A tryptophan flanked by glutamates stands out on a helix of the target, an 8-oxo-dGTP diphosphatase from the Bacteroidota/Chlorobiota group. The binder is a 122-residue nanobody, numbered sequentially rather than by an antibody scheme. All structures and changes in binding are computed, not measured.

Target sequence: MQRGNGWCHLPDTRPEPLSHSHTGEAMFDEQDELVRVAVAVIRKDEEVLICQRGINHRYGLKWEFPGGKTIPGETLVECLERELWEEINIEPVKPKELKTIQATYPDGGNFLITFFLVTEFTGELENKVFEDIKWVHPDNISQYEMLQGSVPILPYLK

Starting nanobody: EVQLQASGGGFVQPGGSLRLSCAASGSTISRYSIGWFRQAPGKEREFVSAILGYRPSRSYYADSVKGRFTISRDNSKNTVYLQMNSLRAEDTATYYCAPVGGGGWIDPYRYWGQGTQVTVSS

Folding the sequences together gives this model.
Amino acid sequence: MQRGNGWCHLPDTRPEPLSHSHTGEAMFDEQDELVRVAVAVIRKDEEVLICQRGINHRYGLKWEFPGGKTIPGETLVECLERELWEEINIEPVKPKELKTIQATYPDGGNFLITFFLVTEFTGELENKVFEDIKWVHPDNISQYEMLQGSVPILPYLK
Amino acid sequence: EVQLQASGGGFVQPGGSLRLSCAASGSTISRYSIGWFRQAPGKEREFVSAILGYRPSRSYYADSVKGRFTISRDNSKNTVYLQMNSLRAEDTATYYCAPVGGGGWIDPYRYWGQGTQVTVSS
Repeated sequence: MQRGNGWCHLPDTRPEPLSHSHTGEAMFDEQDELVRVAVAVIRKDEEVLICQRGINHRYGLKWEFPGGKTIPGETLVECLERELWEEINIEPVKPKELKTIQATYPDGGNFLITFFLVTEFTGELENKVFEDIKWVHPDNISQYEMLQGSVPILPYLK
Repeated sequence: EVQLQASGGGFVQPGGSLRLSCAASGSTISRYSIGWFRQAPGKEREFVSAILGYRPSRSYYADSVKGRFTISRDNSKNTVYLQMNSLRAEDTATYYCAPVGGGGWIDPYRYWGQGTQVTVSS
């Protein structure tokens, strides 16, 4: 059974933790870089697709929009294309940048999140990595425990 | 569930070459975008290269390895390769392969497996 973001669940064996990711550190250093993230607000009729994070991931079982972090050299649109194919088996057609927000999480993660509106895609929607996926009307999203970084986009969904 | 095993490391002189292998089992490697990462003792794990599953020939490289390293995929062998040429002392590290979706490669709690050691003697 696949869980989370399509990753194999393997224990961490790194000899030293990263300074920005190390629990117990008081603060980020003075020059923390923002992690760039691309996410998709995928609409079908009046509904949007929300996806439940796997239990093996940070903030597991919370709901989010599909997407992920860029890799070095990747544009945001390339990142969106890769993540949507990897996670739900689709390719967006002419995604439109909707909003960029900055999110800082309690564990010190600091992200620049760009939301893309996706009203057309190719491929057959398939849940490849999430605990669950659902089409929901924006009026009903409050019934779901949404990941903190997703909350600021909700007013823009009407 | 996909399981990935990195191999092919060894000792090499500066300027030499090695080819690392990332063999997949339990699933088809072309369903994933695969990345190589490395970690030297006392340093943070860093991105080296990635090859995308959904679009053939789209590949990415860290600036420090561009022009020297080439990532490739052989679907018939269910394996991703990292060809490392013109090796330098600073390439000495344990090398790991992992899927890159969701950006989990920067998650400190992610299991990375044993990896394969590359040592470039200066």

The starting design, which is the first reference, sets S33 and Y54 against the target helix bearing R82, W85 and E86. Its framework residues F47 and Y60 cover the target's I71–E74 loop. Both chains have an R58, and the binder's pairs with target E81.

In trial 1, G101R+Y109F+Y111H is predicted to make the binder hold the target more tightly. In CDR3, G101 only grazes the target, whereas R101 lies against target E86 and V129. A long, positive side chain plausibly suits this acidic surface. F109 remains marginal and H111 has no lasting contact, but the pose shifts and no mutation is tested alone. The variant becomes the reference.

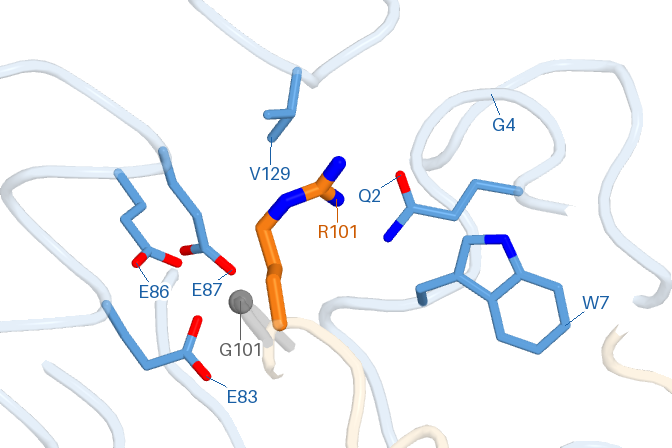
G101R with target W7, E86, V129 and neighbors, showing the old side chain in gray, the new in orange and target residues in blue. The close-ups each come from a single predicted structure, whose polar contacts are dashed; some don't hold up in repeat predictions, and the text doesn't count them.

In trial 2, predicted binding with Y32R+V100L worsens. R32 in CDR1 forms a salt bridge with target E86, which the tyrosine only brushed. L100 keeps target I71 but trades R82 for W7. The binder adopts a different pose, which may cost more than the bridge supplies.

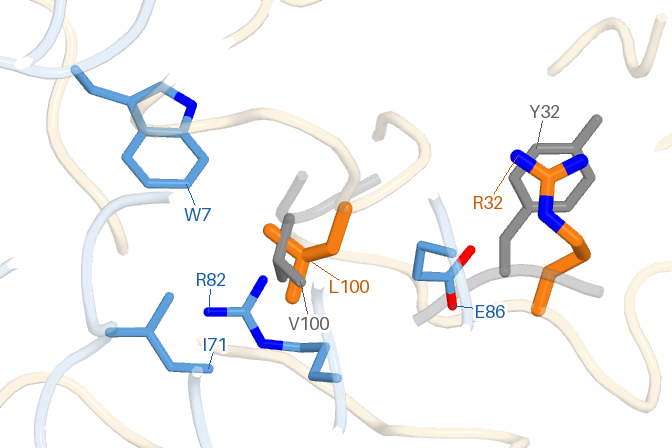
Y32R and V100L with target W7, I71, R82 and E86.

Trial 3, R31K+P99A, moves predicted binding downward. Position 31 only skims target W85 with either side chain, and position 99 has no stable contact. The cost may be indirect: as the pose shifts, binder S33 loses its backbone hydrogen bond to E86 and V100 leaves I71. Removing proline could loosen CDR3.

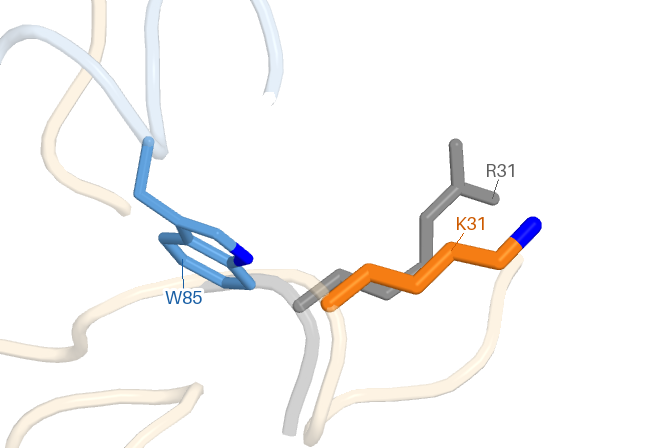
R31K with target W85.

In trial 4, L52K+Y54V is expected to bind about as well as the reference. In CDR2, K52 retains target R82 and adds a salt bridge to E74, while the smaller V54 keeps W85 but gives up E81 and E91. Binder R31 engages W85 and N89, and binder R58 loses its bridge to E81. These changes may cancel, and the reference stands.

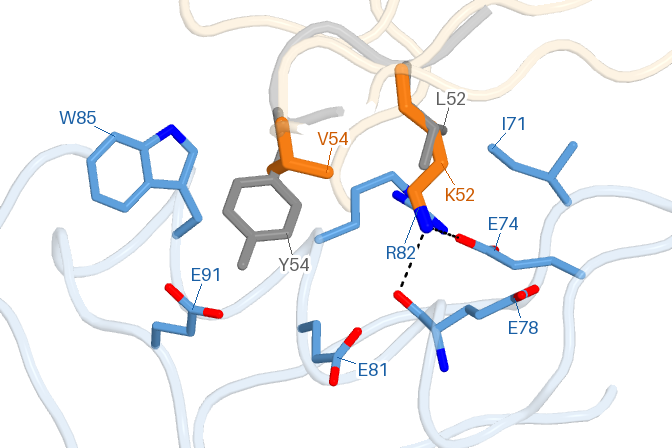
L52K and Y54V with target E74, R82, W85 and neighbors.

Trial 5 examines L52G+F109Y, and the result is a predicted gain. G52 gives up leucine's contact with target R82, and the restored Y109 has no steady partner. In the shifted pose, binder R31 rests on W85 and E86 and hydrogen-bonds to the W85 backbone. Glycine may let the binder settle differently against the helix, though its effect is not isolated. Both mutations carry forward.

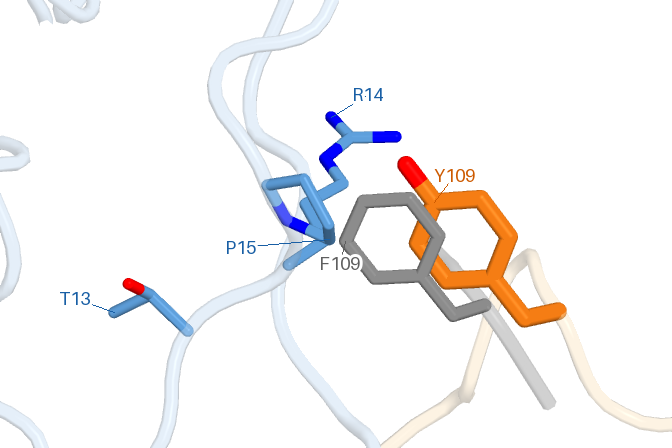
F109Y with target T13, R14 and P15.

In trial 6, R31T+G104S is predicted to leave the binder's grip much as before. T31 stays on target W85 but lacks arginine's hydrogen bonds to W85 and N89. It also removes a positive charge near target K128, which may compensate, as may binder S33 now meeting R82. Position 104 stays clear of the target, and the reference is unchanged.

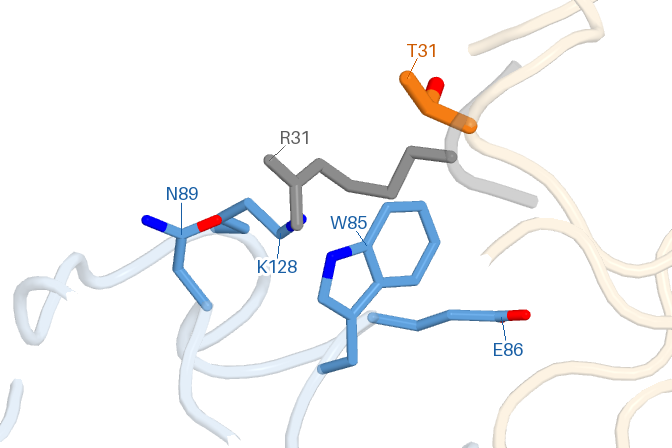
R31T with target W85, E86, N89 and K128.

In trial 7, modelled binding with S33Y+P108I holds. Y33 keeps the backbone hydrogen bond to target E86 and exchanges serine's side-chain bond for packing against R82. Neither residue at 108 engages the target. The ring is apparently tolerated, though in a different pose, and the variant is not kept.

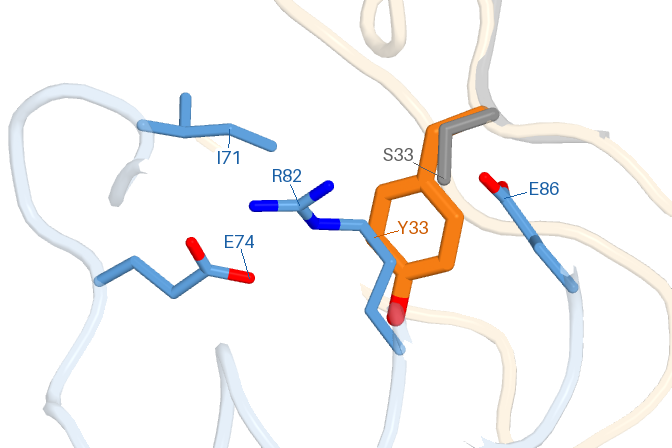
S33Y with target I71, E74, R82 and E86.

Trial 8, S33H+W105T, sends predicted binding sharply downward. H33 also loses the side-chain bond to target E86, while contacting I71 and R82. T105 reaches target E16, where the tryptophan only brushed K69. Binder R31 slips off E86 and A50 off I71. Removing a large ring may reshape CDR3, but either mutation could be responsible.

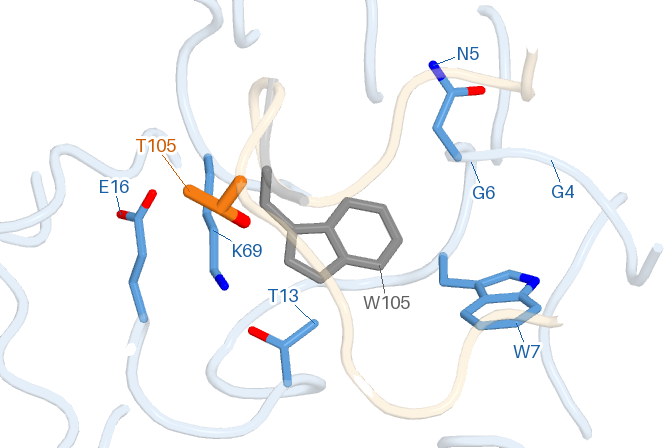
W105T with target W7, E16, K69 and neighbors.

In trial 9, R31Y+G104I is expected to bind far worse than the reference. Y31 only skims target W85 and E86, losing arginine's packing and hydrogen bonds. I104 gains target H57 and V129, but a branched residue replacing glycine may strain the loop.

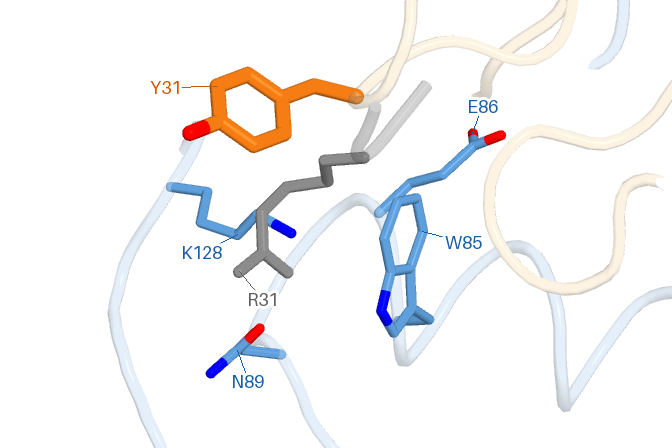
R31Y with target W85, E86, N89 and K128.

Trial 10 tests Y32D+I34V, which yields a predicted gain. The local contacts do not explain it: D32 places a negative charge near target E86, and position 34 has no steady contact before or after. The benefit may come from the shifted pose, in which binder S33 meets R82 and the G53 backbone hydrogen-bonds to W85, although R31 leaves E86. This variant becomes the reference.

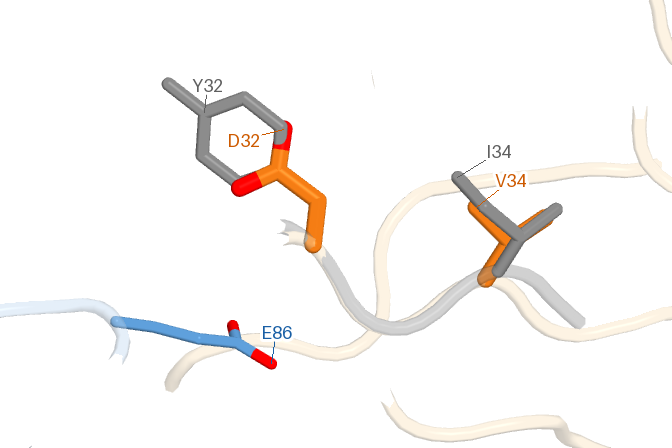
Y32D and I34V with target E86.

In trial 11, S33M+V100F is predicted to weaken binding greatly. In the reference, S33 hydrogen-bonds to target E86 and V100 sits on I71. The variant has no reliable placement, so its contacts are unknown. Enlarging both residues may crowd the interface.

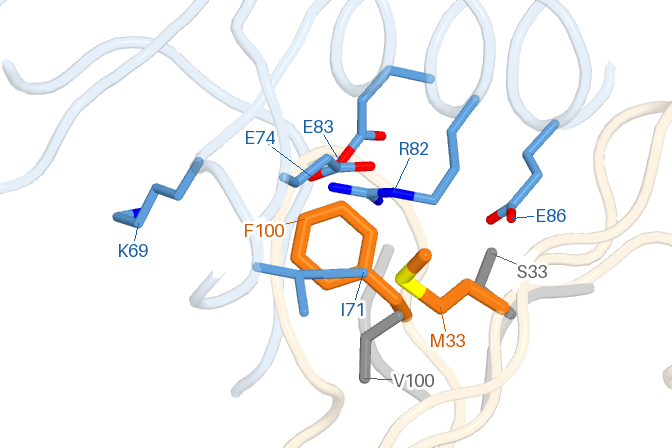
S33M and V100F, laid onto the earlier design's pose, with target I71, R82, E86 and neighbors.

In trial 12, computed binding with D32M+R101G worsens. M32 removes the like charge near target E86 but scarcely contacts it. G101 surrenders arginine's packing on E86, E87 and V129, and binder G102 loses its backbone bond to K69. Together with trial 1, this suggests that R101 is useful, though neither trial isolates it.

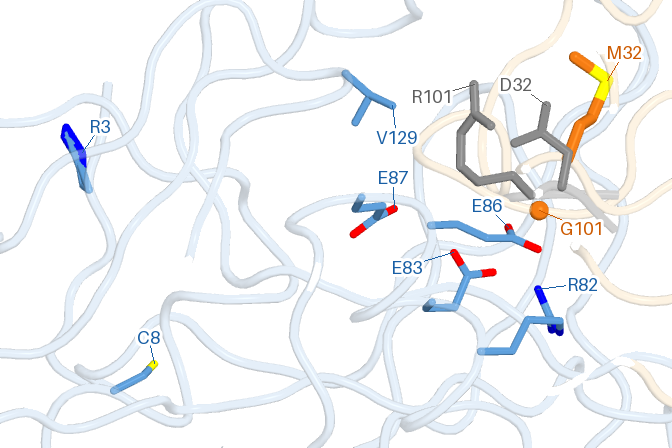
D32M and R101G with target E86, E87, V129 and neighbors.

Trial 13, S33W+G104S, lowers predicted binding. W33 lies against target R82 and E86 and keeps the backbone bond, but not the side-chain one. S104 loses a faint contact with target N5. Binder R31 loses its hydrogen bonds to W85 and N89, so the indole may displace CDR1.

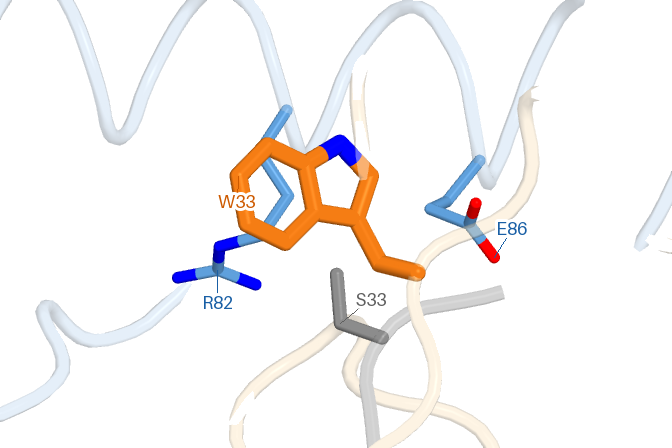
S33W with target R82 and E86.

In trial 14, R58G+Y109H is expected to bind worse than the reference. Removing binder R58 eliminates salt bridges to target E78 and E81, while H109 only grazes target R58, against which the tyrosine rested. Binder R55 picks up E81, but Y60 loses its hydrogen bond to E78, so the acidic patch appears less well served.

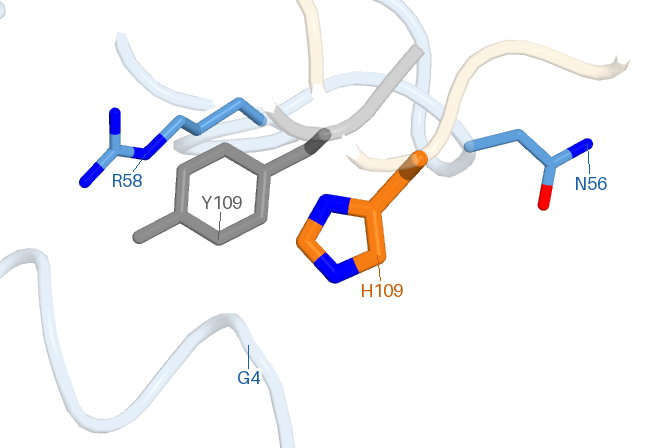
Y109H, with the old binder laid onto the new pose, and target G4, N56 and R58.

Trial 15 examines R31I+I106V and finds a predicted loss. I31 has no lasting contact where arginine engaged target W85 and N89. V106 keeps target K69 and adds packing and a backbone bond to Q2. Binder G53 and Y54 lose contacts on and near the helix, which may outweigh that addition.

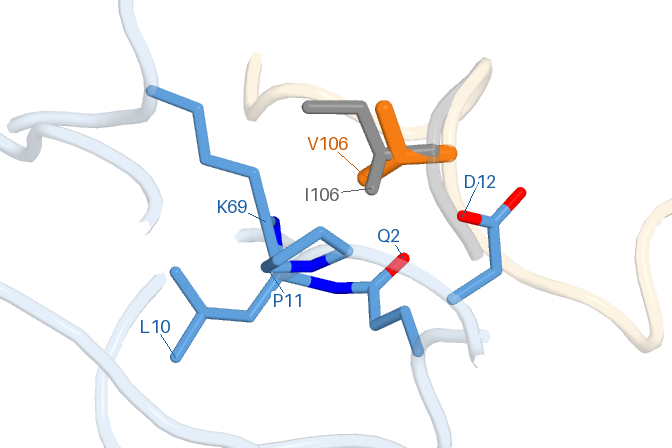
I106V, with the old binder laid onto the new pose, and target Q2, K69 and neighbors.

In trial 16, R58Y+G104Y+Y109R is predicted to loosen the binder's hold. Y58 still packs against target E78 but cannot form salt bridges to E78 or E81. Y104, like glycine, only brushes target N5. R109 stays against target R58 but brings a like charge beside it. Both changes in charge plausibly hurt.

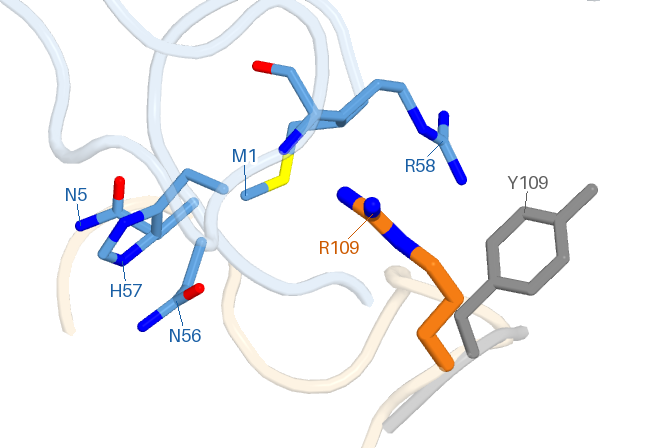
Y109R with target N56, H57, R58 and neighbors.

The best design overall comes from trial 10 and differs from the start by Y32D+I34V+L52G+G101R+Y111H. It is predicted to bind far better than the starting nanobody, with a confidently modelled interface.

Final nanobody: EVQLQASGGGFVQPGGSLRLSCAASGSTISRDSVGWFRQAPGKEREFVSAIGGYRPSRSYYADSVKGRFTISRDNSKNTVYLQMNSLRAEDTATYYCAPVRGGGWIDPYRHWGQGTQVTVSS

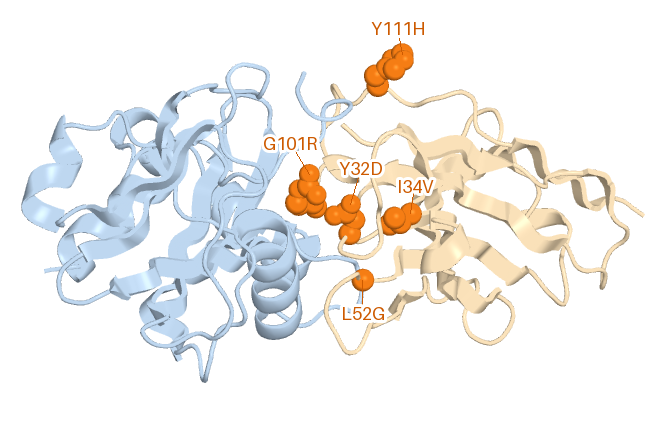
The final complex, with the target pale blue, the binder pale orange and side chains that differ from the start as orange spheres.

The predictions favor a binder that meets the target's acidic helix with arginines: position 58 bridging target E78 and E81, and position 101 lying against E86, E87 and V129. Target W85 is covered by binder Y54 and R31. Threonine at 31 is tolerated, whereas the lysine, tyrosine and isoleucine variants, each with little or no W85 contact, fall behind. Serine at 33 hydrogen-bonds to target E86, and among larger replacements only the tyrosine variant keeps pace. Around target I71, the favored design presents the hydrophobic and aromatic residues F47, A50, Y60, V100 and W105, while Y109 rests on target R58.

The predictions also favor glycine at 52 and aspartate at 32 with valine at 34, apparently through the pose rather than direct attraction. They disfavor variants that enlarge V100, put bulk at 104, shrink W105, remove the charge at binder position 58 or place arginine beside target R58. Because every trial combines mutations, these preferences remain inferences, and an added salt bridge alone does not guarantee better predicted binding.